Client: A cysteine near the end of the target's chain sits on a helix at this site, beside an alanine. The target is an Arm DNA-binding domain-containing protein from Bacteroides, possibly just one domain of it.

Target sequence: MISSVQCNFANKKELIMNELKVTFYLKKNEERADGTMPILGRIRIGKSMVQFSTKVYTIPSLWDVKSGRAVGKSKPAAATNKELDRISLDIHSACKD

Starting minibinder, 80 residues: SKKEFLEAFNKIIREAIREYKKAKTRKERRRLAKKYARKFGRLLKRALRQGIITEAQALVYMAIGLQVFGNEEPDDVNID

Folding the sequences together gives this model.
Amino acid sequence: MISSVQCNFANKKELIMNELKVTFYLKKNEERADGTMPILGRIRIGKSMVQFSTKVYTIPSLWDVKSGRAVGKSKPAAATNKELDRISLDIHSACKD
Amino acid sequence: SKKEFLEAFNKIIREAIREYKKAKTRKERRRLAKKYARKFGRLLKRALRQGIITEAQALVYMAIGLQVFGNEEPDDVNID
Repeated sequence: MISSVQCNFANKKELIMNELKVTFYLKKNEERADGTMPILGRIRIGKSMVQFSTKVYTIPSLWDVKSGRAVGKSKPAAATNKELDRISLDIHSACKD
Repeated sequence: SKKEFLEAFNKIIREAIREYKKAKTRKERRRLAKKYARKFGRLLKRALRQGIITEAQALVYMAIGLQVFGNEEPDDVNID
């Protein structure tokens, strides 16, 4: 385990090639007065995990936990998903650099 | 400069690996994860201010650095 991590750091390309995943979820107990909740993002590379604020809010009833996206055809759901897709692309692009 | 940033980042990674190898308990490794998350955070925040890296890059570099500790990462890592 430690030997594997050490080899990966000696070869940074191998560390980045360990799968990078971005997921999104609602922050529990942070509902605003208007009924929206903040969406958090999570980056994983191998076993590491970094949590960040997307600064996007959604109504919980629009949120699908399994997909990590808003559902339905409403304009707010579409706008939410467009922004989350943009964030995911930025992170994956940064990984390639 | 970007070169100096990468050298500093790699130095912190090497130090973290040495300290992780010395840790004998999960409690010690969790303390090290918090210590090194702060060290990585200071370097990344400086690089952000200097315009050397973007916010997305800073998040990725933090995730790379914390691979040393596996699942011992602090819950509240934030680069906002």

How do they meet?

Consultant: Every structure and outcome here is computed, with no experiment behind it. The binder's third helix supplies most of the interface. Its Ala56 rests on target Asp90 and Ile91, Leu59 on target Ile43 and Phe52, Val60 on that cysteine, Cys95, and Ala63 on target Ile45. The loop that follows reaches the target strand carrying Met49 and Val50, while the binder's first helix lies against target Ile2, Gln6 and Phe9.

Client: Call the best design so far the template, with each substitution made in that binder. What does isoleucine 64 to lysine do, in the third helix?

Consultant: It is predicted to strengthen binding. The isoleucine only grazes target Phe9, Leu15 and Ile45, whereas lysine lies against Ile45 and hydrogen-bonds to the backbone of target Cys95. A long carbon chain with a polar tip plausibly suits both jobs. The pose shifts, binder Val60 meets target Ala94, and binder Val77 gains a backbone hydrogen bond with target Gln51. This mutant becomes the template.

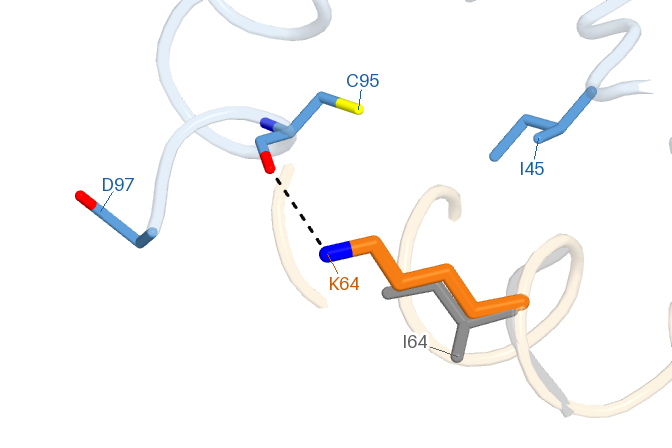
Isoleucine 64 to lysine, with the old side chain gray, the new one orange, and target Ile45, Cys95 and Asp97 blue. Throughout, dashed lines are the polar contacts of just the one model drawn; some don't hold up in repeat predictions, and the text doesn't count them.

Client: And glycine 70 to tyrosine, in the loop?

Consultant: Predicted binding weakens sharply. Glycine just brushes target Lys47, and the mutant cannot be placed reliably, so its contacts are unknown. The loop may need a backbone shape that glycine adopts more easily.

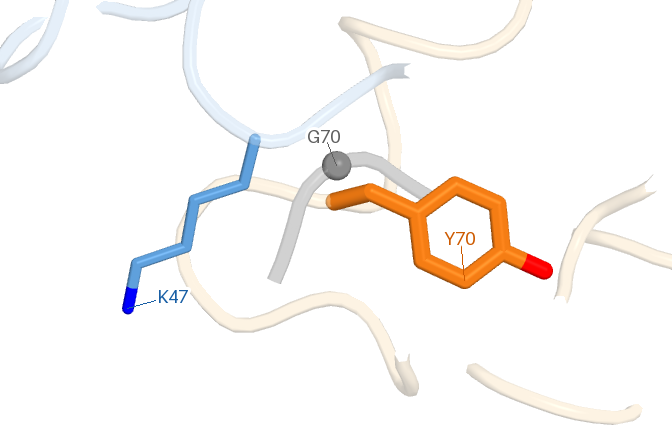
Glycine 70 to tyrosine, beside target Lys47.

Client: Further along the loop, what about aspartate 75 to tyrosine?

Consultant: That is expected to strengthen binding. Aspartate hardly reaches target Met49, but Tyr75 forms backbone-to-backbone hydrogen bonds with target Met49 and Gln51. Binder Ala63 also gains contact with target Val50, and binder Pro74 with Gln51. Tyrosine takes an extended shape more readily than aspartate, which may be part of why the loop pairs with the strand. Tyr75 joins Lys64 in the template.

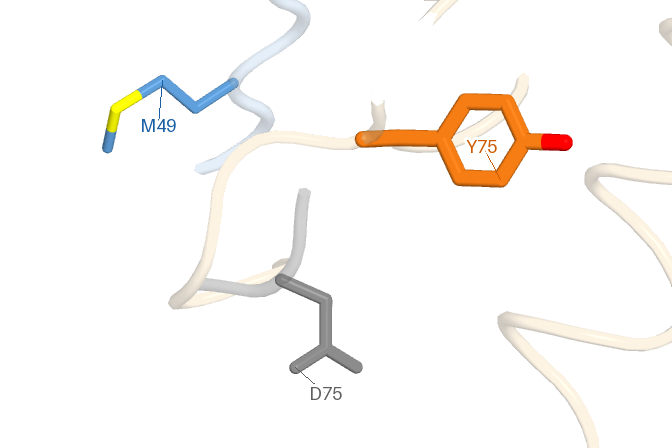
Aspartate 75 to tyrosine, beside target Met49.

Client: How does alanine 56 to serine fare, in the third helix?

Consultant: Predicted binding is essentially unchanged. Either small side chain sits against target Asp90 and Ile91, so the hydroxyl seems to add little. Binder Asn71 gains contact with target Ser48, while binder Gln67 loses target Phe9. The template keeps alanine.

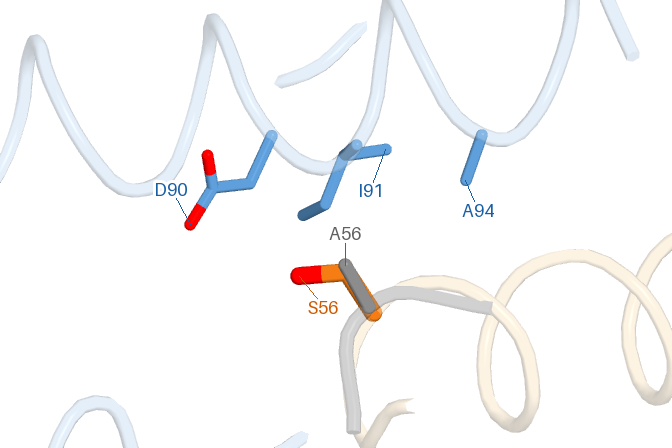
Alanine 56 to serine, with target Asp90, Ile91 and Ala94.

Client: What happens with proline 74 to tryptophan, in the loop?

Consultant: The substitution is predicted to weaken binding. Proline lies against target Arg42, Met49 and Gln51, and tryptophan gives up Gln51. Binder Tyr75 loses its backbone bond with Met49, and binder Asp76 comes off Gln51. Proline's rigid ring probably helps align its neighbors with the strand.

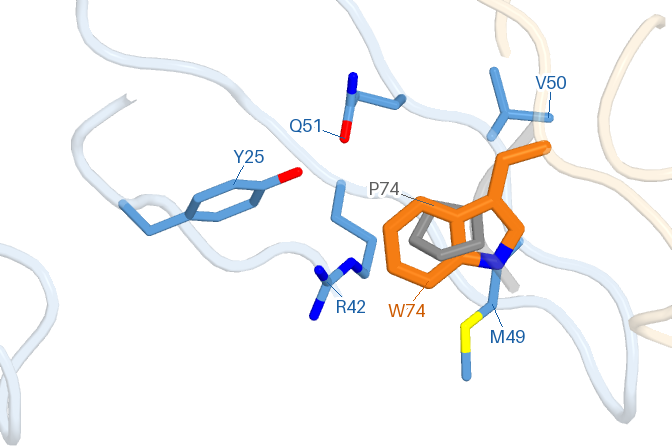
Proline 74 to tryptophan, with target Tyr25, Arg42, Met49, Val50 and Gln51.

Client: And tyrosine 75 to glutamate?

Consultant: Binding is modelled as weaker. The backbone bonds with target Met49 and Gln51 disappear, and glutamate finds no lasting partner. Binder Ala63 and Pro74 also lose the contacts that came with tyrosine. Like the original aspartate, this acidic residue appears poorly suited to holding the loop on the strand.

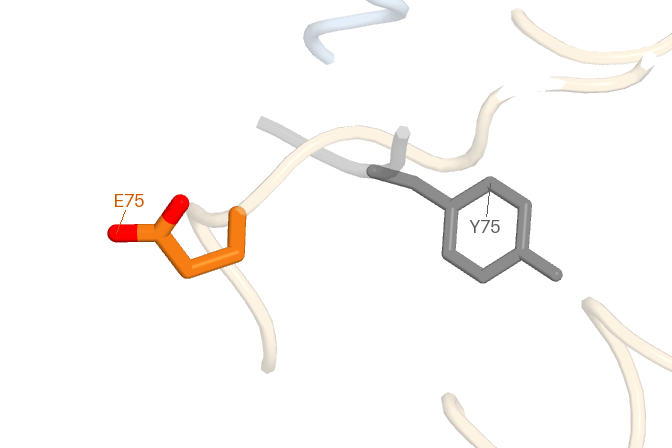
Tyrosine 75 to glutamate, with no target residue near enough to draw.

Client: Next door, what does aspartate 76 to valine do?

Consultant: It weakens predicted binding. Aspartate rests against target Gln51, while valine has no consistent contact. Binder Tyr75 loses its backbone bond with target Met49, and binder Gln67 leaves target Phe9. A polar side chain may be the better neighbor for the amide of Gln51.

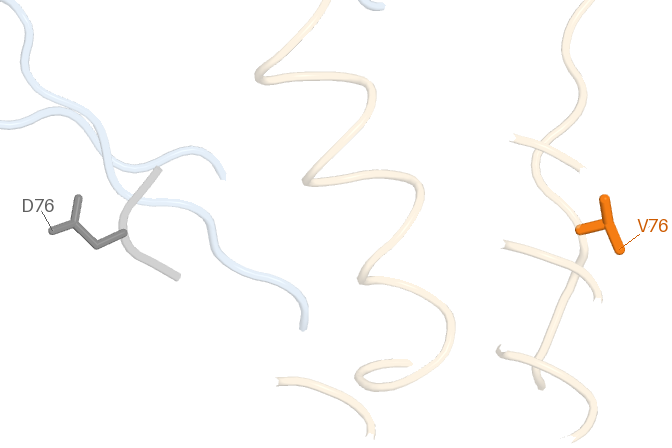
Aspartate 76 to valine, with no target residue within drawing range.

Client: Back in the third helix, how about leucine 66 to alanine?

Consultant: This mutant is expected to bind more weakly. Both residues only skim target Ser48 and Val50, so the changes lie elsewhere. Binder Ala63 loses its hydrogen bond to Ser48 and its contact with Val50, and binder Lys64 loses its bond to target Cys95. New contacts, binder Leu59 with target Ile91 and binder Tyr75 with Val50, apparently do not compensate. Leucine may help seat the helix.

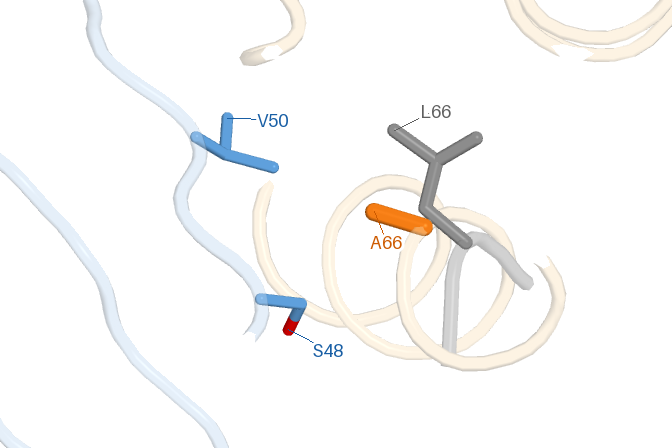
Leucine 66 to alanine, near target Ser48 and Val50.

Client: And leucine 66 to phenylalanine?

Consultant: That too is predicted to weaken binding. The ring scarcely meets target Ser48 and lacks leucine's light touch on target Val50. Binder Lys64 again loses its bond to target Cys95, and binder Gln67 loses target Phe9. With both smaller and larger replacements disfavored, leucine's shape seems to matter.

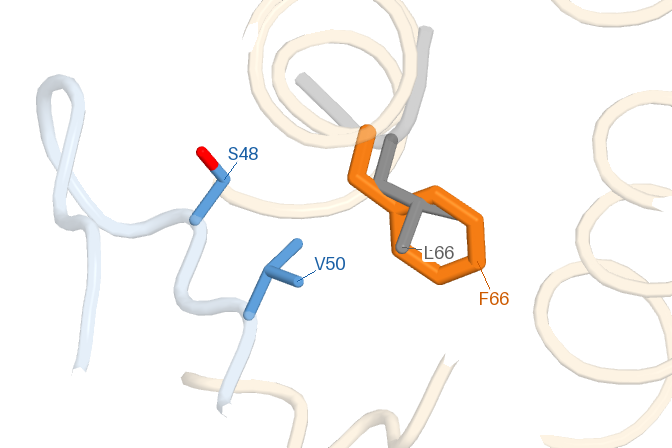
Leucine 66 to phenylalanine, near target Ser48 and Val50.

Client: Returning to the loop, what does tyrosine 75 to serine do?

Consultant: It is expected to weaken binding. Serine only grazes target Met49, Val50 and Gln51, without the backbone bonds that tyrosine makes. The binder moves on the target, and its Pro74 and Asp76 both part from Gln51. So small a side chain may leave the loop too mobile to pair.

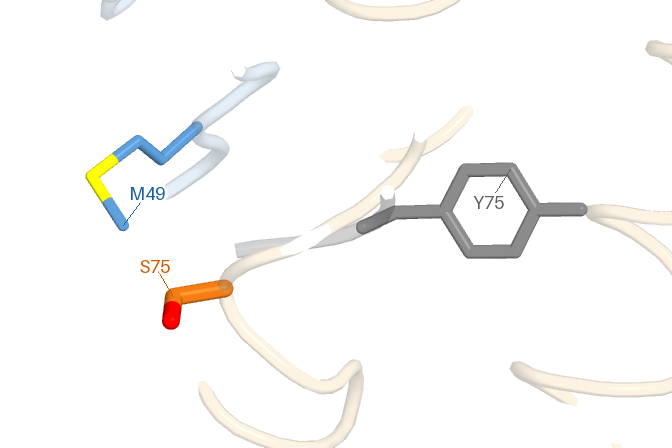
Tyrosine 75 to serine, beside target Met49.

Client: What about asparagine 71 to threonine, earlier in the loop?

Consultant: Predicted binding strengthens. Asparagine only brushes target Lys47, Ser48 and Met49. Threonine makes a backbone-to-backbone hydrogen bond with Lys47, settles against Ser48 and hydrogen-bonds to the backbone of Met49, although binder Gln67 gives up a hydrogen bond to target Asn18. A short, branched side chain with a hydroxyl may help extend the pairing along the strand. The template now carries Lys64, Thr71 and Tyr75.

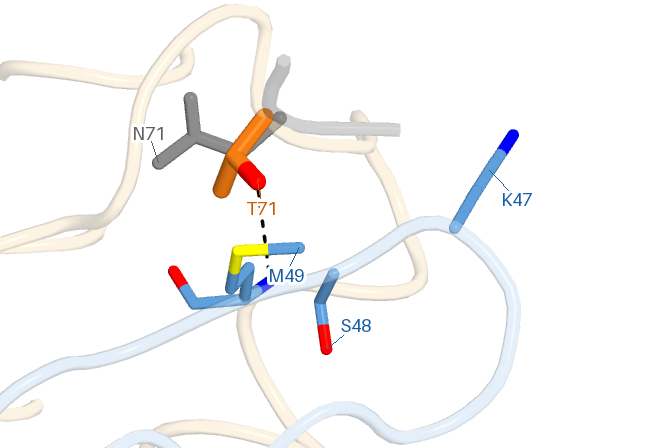
Asparagine 71 to threonine, with target Lys47, Ser48 and Met49.

Client: On that template, how does tyrosine 75 to valine fare?

Consultant: The prediction is for weaker binding. Valine, which readily adopts strand shapes, keeps both backbone bonds with target Met49 and Gln51, but binder Thr71 no longer rests on target Ser48. Pairing alone therefore seems not to be all that tyrosine offers.

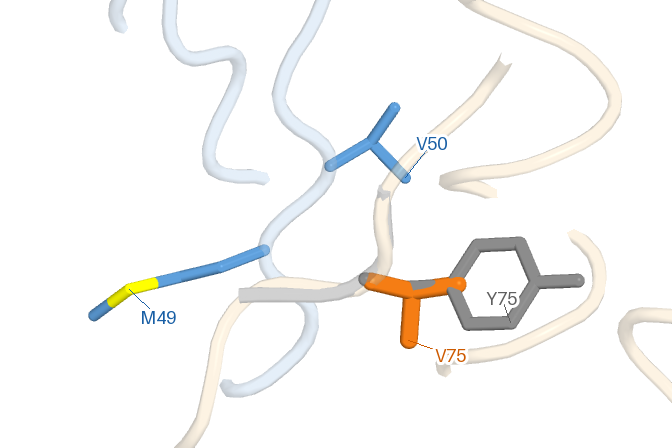
Tyrosine 75 to valine, with target Met49 and Val50.

Client: And threonine 71 to proline?

Consultant: That is predicted to weaken binding greatly. Proline lies against target Lys47, but threonine's hydrogen bonds with target Lys47 and Met49 are gone, as is its contact with target Ser48. Binder Asp76 leaves target Gln51, while binder Met62 reaches target Val50. Proline has neither a backbone amide hydrogen nor a hydroxyl to donate, which likely accounts for the lost bonds.

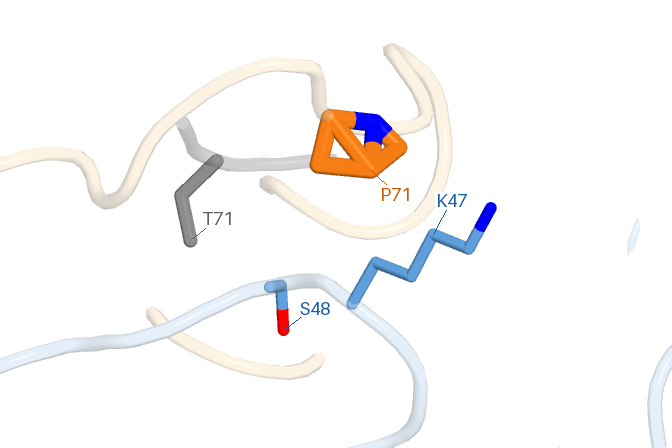
Threonine 71 to proline, with target Lys47 and Ser48.

Client: In the third helix, what happens with leucine 66 to tyrosine?

Consultant: Modelled binding becomes much weaker. Tyrosine presses against target Val50, which leucine only skims, yet binder Thr71 loses its hold on target Lys47, Ser48 and Met49. The larger ring may crowd the loop away from the strand, so a new contact can cost more than it brings.

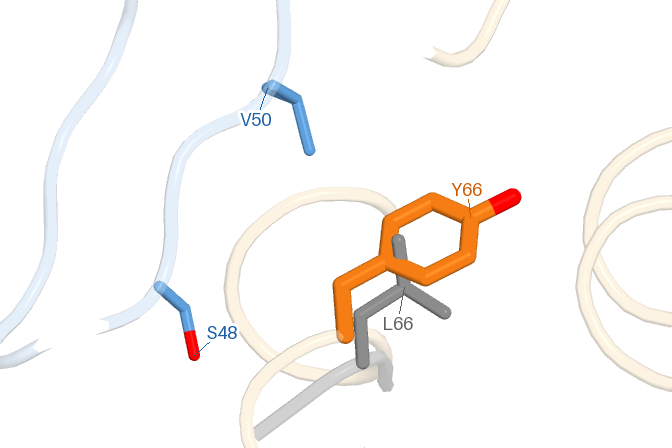
Leucine 66 to tyrosine, near target Ser48 and Val50.

Client: One turn earlier, what about alanine 63 to tyrosine?

Consultant: This substitution is expected to weaken binding severely. Alanine nestles against target Ile45 and Val50, with its backbone hydrogen-bonded to target Ser48. Tyrosine instead lies against target Ile16, Ile45 and Ser48, without that bond, and the binder takes a different pose. The helix probably passes too close to the target here to admit a ring.

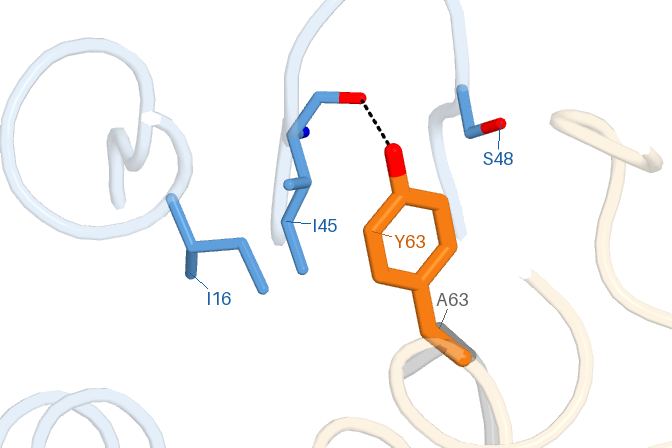
Alanine 63 to tyrosine, with target Ile16, Ile45 and Ser48.

Client: How about tyrosine 75 to phenylalanine, in the loop?

Consultant: It is predicted to weaken binding. Both backbone bonds with target Met49 and Gln51 remain, and the contacts do not explain the difference. Only the hydroxyl is removed, which suggests that it contributes in some way.

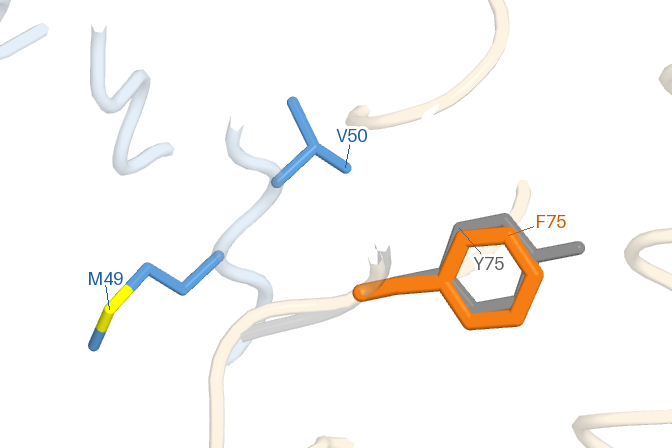
Tyrosine 75 to phenylalanine, with target Met49 and Val50.

Client: And glutamate 73 to aspartate, in the same loop?

Consultant: Predicted binding is far weaker. Neither residue does more than brush target Met49, but binder Thr71 loses both hydrogen bonds and its contact with target Ser48, while binder Met62 gains target Val50. The charge is the same, so the shorter side chain may be altering the shape of the loop.

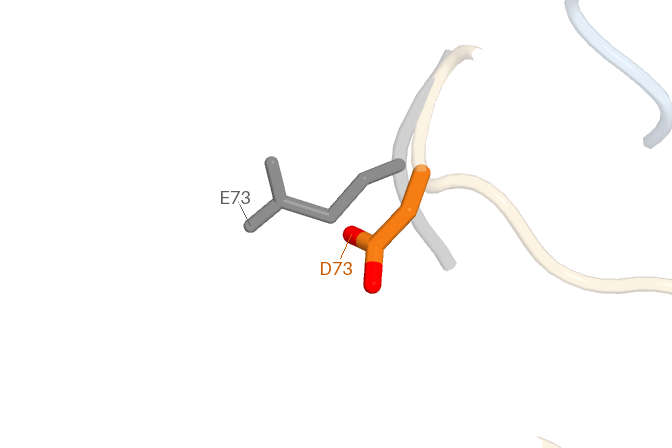
Glutamate 73 to aspartate, with no target residue close enough to show.

Client: Near the loop's end, what does valine 77 to phenylalanine do?

Consultant: It leaves predicted binding about where it is. The backbone bond with target Gln51 survives, though the contact with target Val50 does not. Binder Ala63 also leaves Val50, and binder Thr71 loses its bond with target Lys47 and its contact with target Ser48. Binder Met62 meets Val50 and binder Glu72 meets Lys47, perhaps offsetting those losses. The template keeps valine.

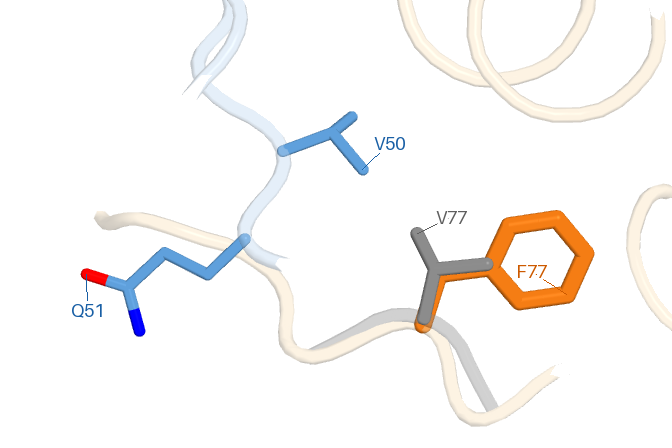
Valine 77 to phenylalanine, with target Val50 and Gln51.

Client: What about alanine 63 to phenylalanine, in the third helix?

Consultant: Binding is predicted to weaken drastically. The ring lies against target Ile45 and Ser48, but alanine's hydrogen bond and its contact with target Val50 are lost, and the pose shifts. Binder Ala56 trades target Asp90 for Phe52, binder Gln67 leaves Ile45, and binder Thr71 loses its bond with target Lys47. New salt bridges, binder Lys2 with target Asp97 and binder Glu55 with target Lys55, apparently cannot compensate. As with tyrosine, bulk is the likely problem.

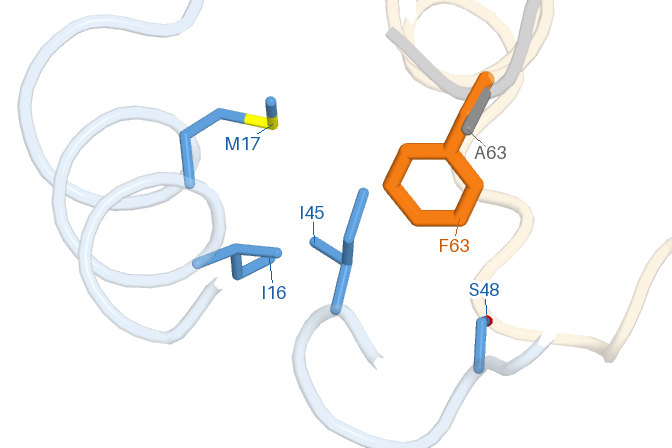
Alanine 63 to phenylalanine, with target Ile16, Met17, Ile45 and Ser48.

Client: Which design comes out best overall?

Consultant: The one combining isoleucine 64 to lysine, asparagine 71 to threonine and aspartate 75 to tyrosine. It is predicted to bind far more strongly than the starting design, and its interface is modelled with confidence.

Final sequence: SKKEFLEAFNKIIREAIREYKKAKTRKERRRLAKKYARKFGRLLKRALRQGIITEAQALVYMAKGLQVFGTEEPYDVNID

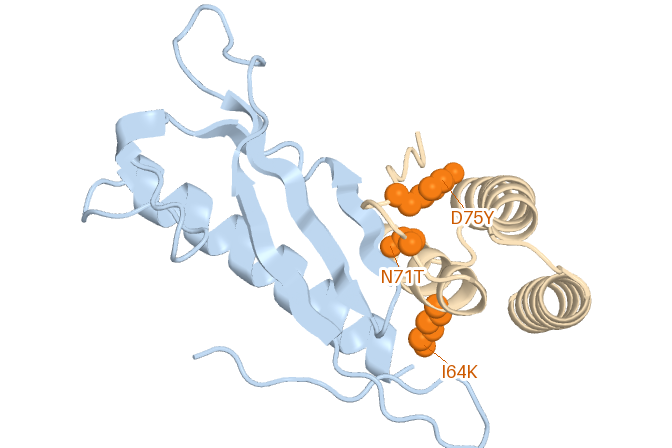
The whole final complex, with the target pale blue, the binder pale orange, and the side chains of binder Lys64, Thr71 and Tyr75 as orange spheres.

Client: So what does this target want from a binder?

Consultant: The predictions favor a helix lying across a mostly hydrophobic patch, followed by a loop that pairs with the target's strand. On the binder's helix, they favor a small residue at 56, alanine at 63, and lysine at 64 to reach the backbone of target Cys95. Binder Leu59 and Val60, though never varied, supply nonpolar contacts with target Ile43, Phe52, Ile91, Ala94 and Cys95.

In the binder's loop, they favor Thr71 and Tyr75 for hydrogen bonds to the target backbone from Lys47 to Gln51, with rigid Pro74 and polar Asp76 alongside. Position 77 continues that pairing with either valine or phenylalanine. Binder Leu66, Gly70 and Glu73 are best kept despite their slight contact, probably because they shape the interface. The predictions disfavor aromatic rings at 63, 66, 70 and 74, proline at 71, and acidic or small residues at 75, where even phenylalanine falls short of tyrosine.